Nanobody design against a PTS sugar transporter subunit IIB

The starting design is a nanobody (VHH): QVKLQQSGGGLVQPGGSLRLSCAASESIPNIIEEGWYRQAPGNQRELVATITGGGIINYADSVKGRFTISRDNAKNTVYLQMNNLEPGDTAVYYCNLLFFRTPNTILVYWGQGTQVTVSS

Its target is PTS sugar transporter subunit IIB from Priestia megaterium: MIRIGLFNGGSMSDLMLLEKMGKYARENGVEAEIRGYAISEIENEVENIDVALLAPQLKFEMSSAQPLCIAKGVSMEVISAIDYRKMDGKKVLDDAIKLANTPTD

This is the structural model for those sequences.
Amino acid sequence: MIRIGLFNGGSMSDLMLLEKMGKYARENGVEAEIRGYAISEIENEVENIDVALLAPQLKFEMSSAQPLCIAKGVSMEVISAIDYRKMDGKKVLDDAIKLANTPTD
Amino acid sequence: QVKLQQSGGGLVQPGGSLRLSCAASESIPNIIEEGWYRQAPGNQRELVATITGGGIINYADSVKGRFTISRDNAKNTVYLQMNNLEPGDTAVYYCNLLFFRTPNTILVYWGQGTQVTVSS
């Protein structure tokens, strides 16, 4: 089971992205938990995820958020603005899986 | 954490029948879709049958008229009735569950797989 945290402002538009990611995970035989979080939750929730995705509108939070994730062995990357706007669940999920399999250092 | 426990596979002669079961360890809210997939050696996992939370059913063309998917909500179990089995139906069969735990949480679970072997 891969646990993916998507950090955002709680927008309802992320619900469709989460659903598309889940459907693509199913099509590829992947067992997953994909959960949206507010960025303020990251310090308390980082231990509940294997990989962190930051919504592009929050890219300026990367410098403060990524060290918290790395300290717990969790990689974090910003979702590309194009992928996020298109709600490209396949690309976002594929990038998350690749990131989860990359050693943190 | 939800567990999907499969049962009902085995060896059967062509023309025979099997019923596969997939029991969830707990009641599942807000089901998007449940289904059966299969994978033969050397092939990708392929869709067999799906049922939505609202009861909309879809079958792969190769199994239409022979297989029936159903759900027993009281038992948190989905079934696949397989009739008129053919050697080409030989595969490992996997159940799948896609649902919202909460509005912000999507979960994708797979059963452990069950072997179905149809041999002459």
């Amino acid at each position: 089971m891969i646990r993916i945290g998507l950090f955002n402002g709680g927008s309802m538009s992320d619900l469709m992205l989460l659903e598309k990611m889940g459907k693509y995970a199913r099509e590829n035989g992947v067992e997953a938990e994909i959960r949206g979080y507010a960025i303020s939750e990251i310090e308390n929730e980082v231990e509940n995820i294997d990989v962190a995705l930051l919504a592009p509108q929050l890219k300026f939070e990367m410098s403060s958020a990524q060290p918290l994730c790395i300290a717990k062995g969790v990689s974090m990357e910003v979702i590309s603005a194009i992928d996020y706007r298109k709600m490209d669940g396949k690309k976002v999920l594929d990038d998350a899986i690749k990131l989860a399999n990359t050693p943190t250092d | 954490q939800v567990k999907l426990q499969q049962s009902g596979g085995g060896l059967v002669q062509p023309g025979g029948s099997l019923r596969l079961s997939c029991a969830a360890s707990e009641s599942i809210p807000n089901i998007i879709e449940e289904g059966w997939y299969r994978q033969a050696p050397g092939n990708q996992r392929e869709l067999v049958a799906t049922i939505t939370g609202g009861g909309i059913i879809n079958y792969a063309d190769s199994v239409k008229g022979r297989f029936t998917i159903s759900r027993d909500n009281a038992k948190n179990t989905v079934y696949l009735q397989m009739n008129n089995l053919e050697p080409g139906d030989t595969a490992v069969y996997y159940c799948n569950l896609l649902f919202f735990r909460t509005p912000n949480t999507i979960l994708v679970y797979w059963g452990q797989g069950t072997q179905v072997t149809v041999s002459s």

All structures and binding effects here are computed, and only experiments could confirm them. Numbering runs sequentially along each chain, without an antibody scheme.

The binder's CDR3 lies along a target strand, with binder N104, I106 and V108 making backbone hydrogen bonds to target G36, I34 and A32, respectively. The side chains of binder L98, F100, I106 and V108 rest on the target helix spanning L15 to R26. Binder T105, L107 and Y109 lie against target R35, E33 and E31. Target R26 forms a salt bridge with the binder's own E33, in CDR1, and also touches binder Y37, N96, V108 and W110.

Each variant is compared with the parent sequence, the best design so far. Its replacements carry forward only if it ranks higher.

1. What happens with F100G and N104S in CDR3? Prediction: The variant ranks lower. Glycine gives up the ring's contact with target L15, while serine keeps the backbone bond to target G36 and adds packing there. Lost hydrophobic contact or a floppier loop could be responsible, though neither replacement is tested alone.

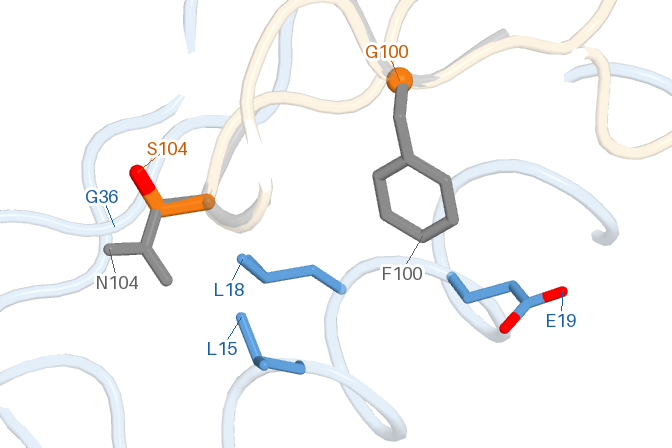
F100G and N104S near target L15, E19 and G36, with old side chains gray, new ones orange and target residues blue. Here and below, any dashes link polar atoms that lie close in one sampled model; only those that persist from model to model count as bonds in the text.

2. How do I32K in CDR1 and L107F fare? Prediction: They rank far lower. Lysine forms a salt bridge with target E19, which isoleucine only grazes, and phenylalanine stays against target E33. Binder L98 loses target K23 while other packing appears, so the contacts do not explain so large a drop.

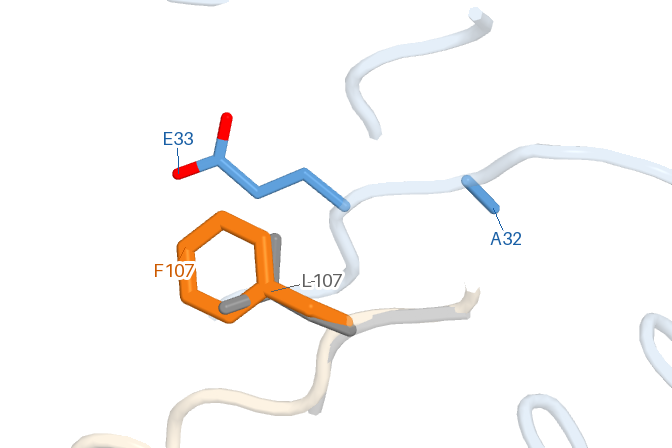
L107F beside target A32 and E33.

3. What do L98I and F100Y do? Prediction: The rank is about unchanged. Isoleucine covers target G22 and K23 as leucine does. At position 100, packing against target L15 gives way to a hydrogen bond with target E19, possibly an even trade.

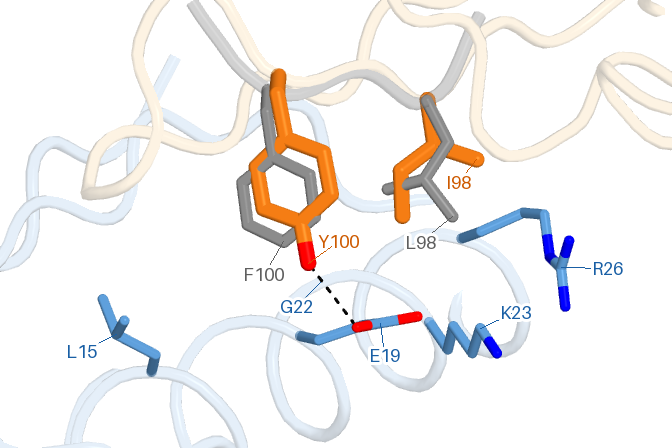
L98I and F100Y near target L15, E19, G22 and K23.

4. What follows from L107D and Y109F? Prediction: The variant ranks far lower and cannot be placed reliably on the target. In the parent's arrangement, aspartate would face target E33, suggesting charge repulsion. Removing the tyrosine hydroxyl near target M1 and E31 may also matter.

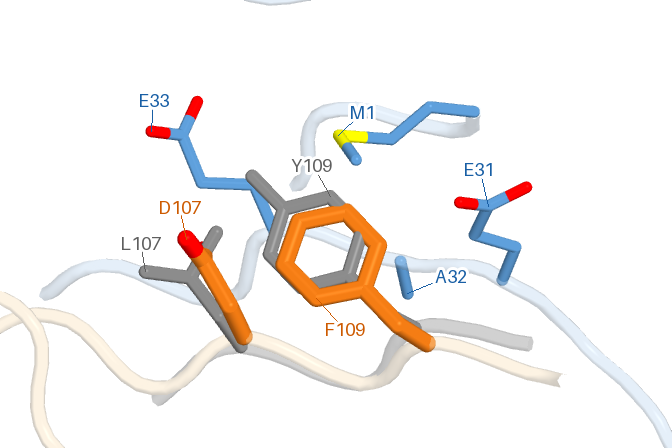
L107D and Y109F with target M1, E31 and E33.

5. How does I106S with L107Y compare? Prediction: It ranks far lower, and its binding geometry is uncertain. Serine is small and polar, so it probably cannot reproduce isoleucine's packing against target L18 and E19. The tyrosine's share is not separated here.

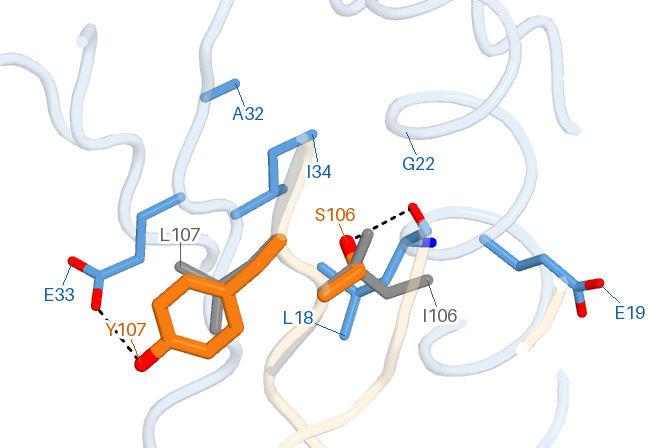
I106S and L107Y near target L18, E19 and E33.

6. What about L98Q and L107K? Prediction: This pair ranks lower. Glutamine keeps target G22, loses K23 and hydrogen-bonds to R26, while lysine adds a salt bridge to target E33. The new polar contacts may not repay the cost of taking these groups out of water.

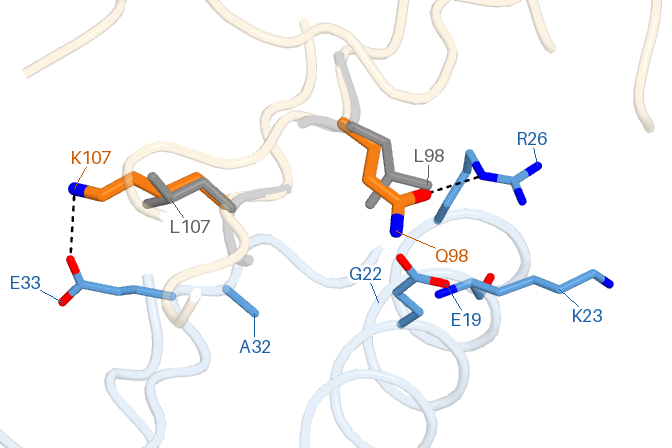
L98Q and L107K with target G22, K23, R26 and E33.

7. Where do P103I and V108T in CDR3 place the design? Prediction: It ranks far lower, with no dependable placement. In the parent, P103 only brushes target L15, whereas V108 sits against target G22 and R26. Threonine has valine's shape but brings a hydroxyl into that packed site, a plausible cost. Losing proline could also loosen the loop.

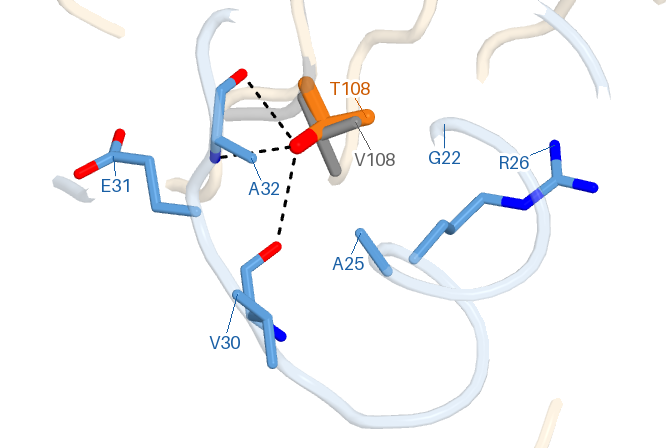
V108T among target G22, A25, R26 and A32.

8. What comes of the binder replacements E33Q and V108N? Prediction: The result ranks far lower, and how it docks is unclear. Glutamine lacks the charge that pairs with target R26, and asparagine puts a polar amide where valine meets the helix. Either could disrupt this region.

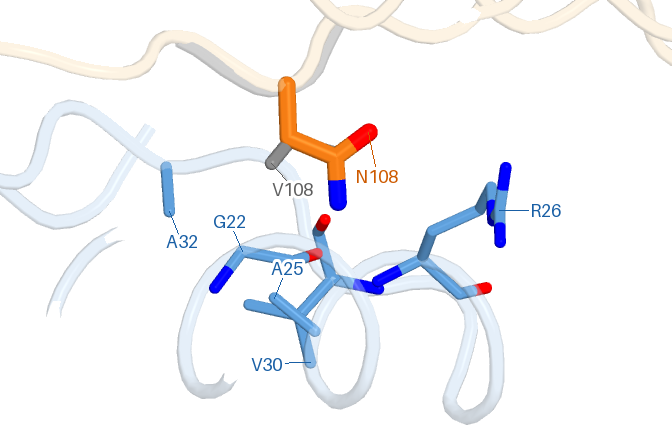
V108N overlaid on the parent's pose, near target G22, R26 and A32.

9. How do L98Y and L107R perform? Prediction: They rank lower than the parent sequence. Tyrosine hydrogen-bonds to the backbone of target E19 and K23 and reaches R26, while arginine forms a salt bridge with target E33. These added contacts leave the decline unexplained.

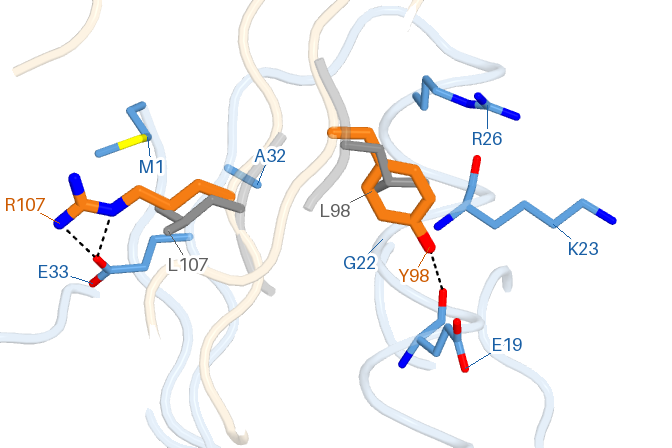
L98Y and L107R with target E19, K23, R26 and E33.

10. What is the effect of N96D in CDR3 with L107Y? Prediction: The variant ranks about level with its parent. Aspartate forms a salt bridge with target R26, and tyrosine hydrogen-bonds to target E33. Binder framework residue Y37 loses its contacts with R26, perhaps offsetting the gains. Since L107Y is tolerated here, I106S looks the likelier problem in variant 5.

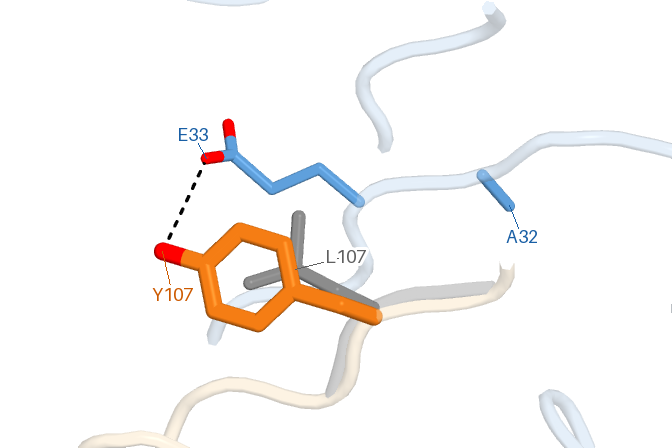
L107Y beside target A32 and E33.

11. What if I106T accompanies Y109W? Prediction: The design ranks lower. Threonine keeps target L18 and the backbone bond to I34 but loses E19. Tryptophan keeps target E31 but loses M1. Reduced packing at either site could account for the result.

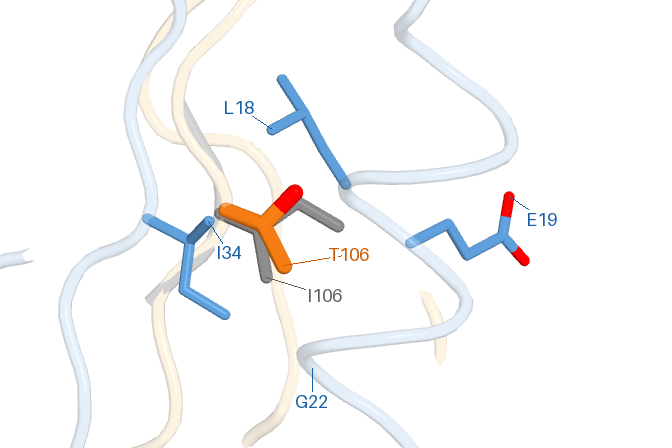
I106T near target L18, E19 and I34.

12. How does L107V with V108A fare? Prediction: This combination ranks lower. Valine at 107 still touches target E33. Alanine retains the backbone bond to target A32 but no longer reaches G22 or R26. Binder I106 gains packing against target G22 and I34, apparently too little to compensate.

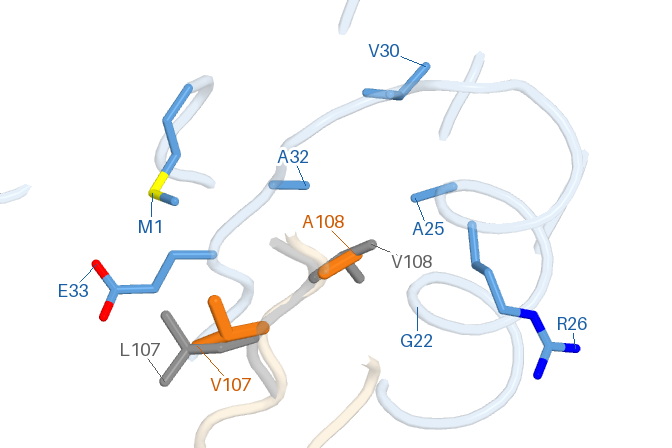
L107V and V108A with target G22, R26, A32 and E33.

13. What do L98Y and N104D bring? Prediction: The variant ranks far lower. Tyrosine again bonds to the target helix backbone, aspartate keeps the backbone bond to target G36, and binder Y37 stops packing against target R26. Both variants containing L98Y decline, hinting that the ring is too bulky, but the contacts do not explain the size of this fall.

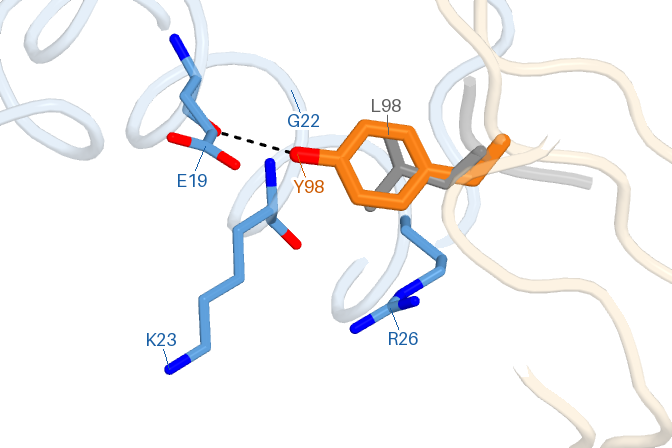
L98Y beside target E19, G22, K23 and R26.

14. Where does N96R with L98I land? Prediction: It ranks far lower, without a trustworthy docking arrangement. L98I is tolerated in variant 3, so suspicion falls on the arginine, which would put a large positive group beside positive target R26.

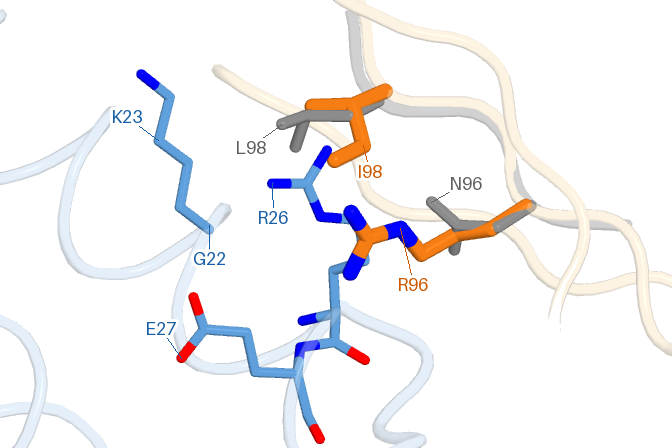
N96R and L98I overlaid on the parent's pose, near target K23, R26 and E27.

15. What about binder E33R with L98I? Prediction: This ranks far lower too, and its position on the target is unresolved. Reversing the charge probably turns the salt bridge with target R26 into a repulsion.

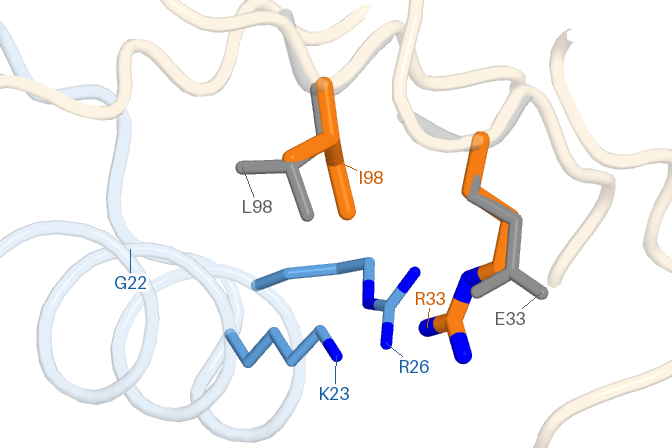
Binder E33R and L98I overlaid on the parent's pose, near target G22, K23 and R26.

16. How do L98M and L107V compare? Prediction: The variant ranks higher and becomes the parent sequence. Methionine keeps target G22 and K23, valine keeps target E33, and binder F100 gains contact with target E19. A flexible, unbranched methionine may fit the helix more comfortably, but the contacts change little and neither replacement can take sole credit.

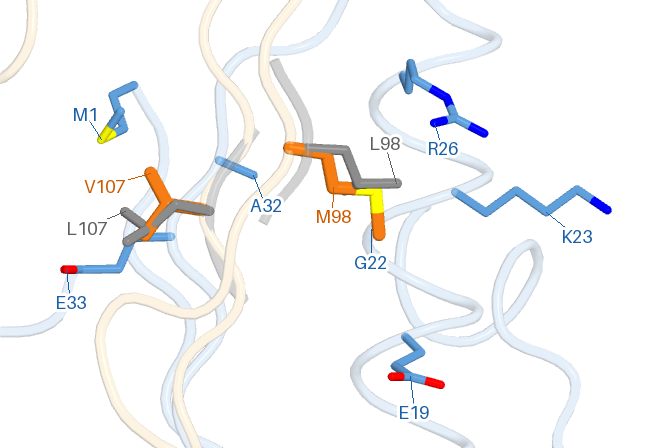
L98M and L107V with target E19, G22, K23 and E33.

17. What happens when N96D and I106V are added? Prediction: The result ranks higher, so both carry forward. Aspartate adds a salt bridge to target R26 while staying packed against it, and binder M98 now reaches R26 too. Valine preserves the contacts with target L18, E19 and I34. Charge pairing may help, although N96D brings no net gain in variant 10, so its partners appear to matter.

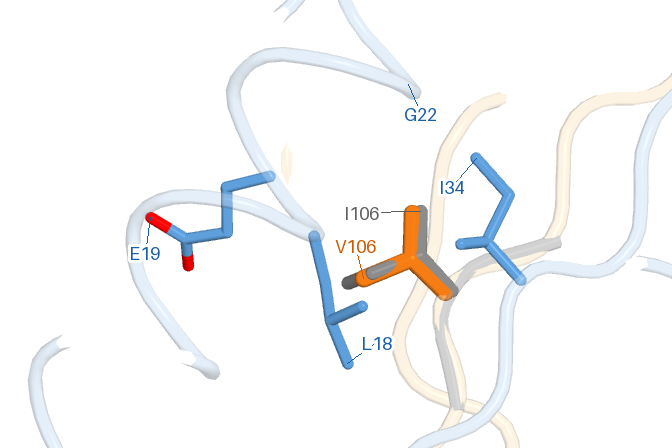
I106V near target L18, E19 and I34.

18. What do F100L and Y109N do to this parent? Prediction: Together they rank higher and are kept. Leucine only skims target L15 and E19, where phenylalanine packs. Asparagine trades tyrosine's packing against target M1 for faint contact with M1 and E31, and binder V107 loses target E33. These thinner contacts do not explain the improvement.

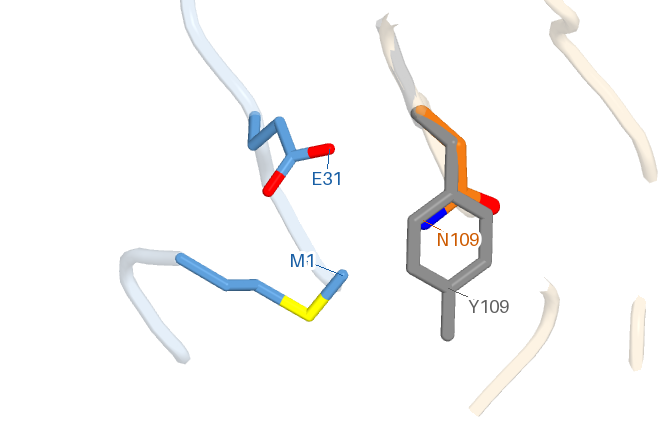
Y109N beside target M1 and E31.

The best design is variant 18, which ranks far higher than the start and carries N96D, L98M, F100L, I106V, L107V and Y109N: QVKLQQSGGGLVQPGGSLRLSCAASESIPNIIEEGWYRQAPGNQRELVATITGGGIINYADSVKGRFTISRDNAKNTVYLQMNNLEPGDTAVYYCDLMFLRTPNTVVVNWGQGTQVTVSS

Its interface is predicted with confidence and retains the three backbone bonds along the target strand. Additional contacts include a salt bridge from binder R101 to target E33, and packing of binder Q1, I32 and R45 against target M1, E19 and G29, respectively.

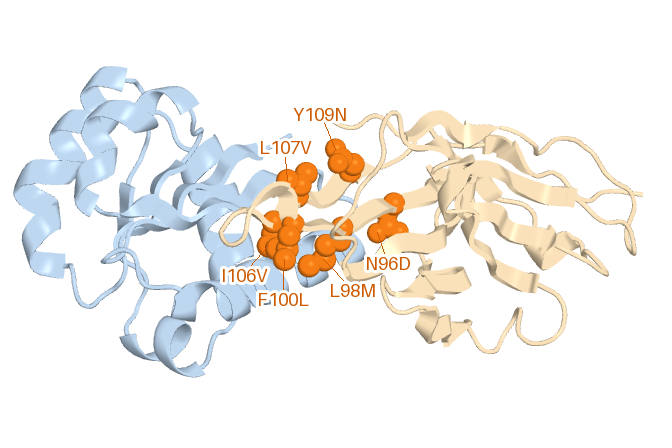
The final complex, with the target pale blue, the binder pale orange and side chains that differ from the start as orange spheres.

The predictions favor a binder that pairs with the target strand through the backbone at 104, 106 and 108 while surrounding target R26. Around that arginine, they favor glutamate at binder 33 and, in the final context, aspartate at 96, with the unvaried W110 packed alongside. Against the helix, they favor moderately sized nonpolar side chains: methionine at binder 98, valine or isoleucine at 106, and valine at 108. Valine suits binder 107, and positions 100 and 109 need not be aromatic.

Because replacements come in pairs, what to avoid is an inference. The predictions disfavor positive charge at binder 33 or 96, charged side chains at 107, tyrosine or glutamine at 98, polar side chains at 106 or 108, and shrinking 108 to alanine.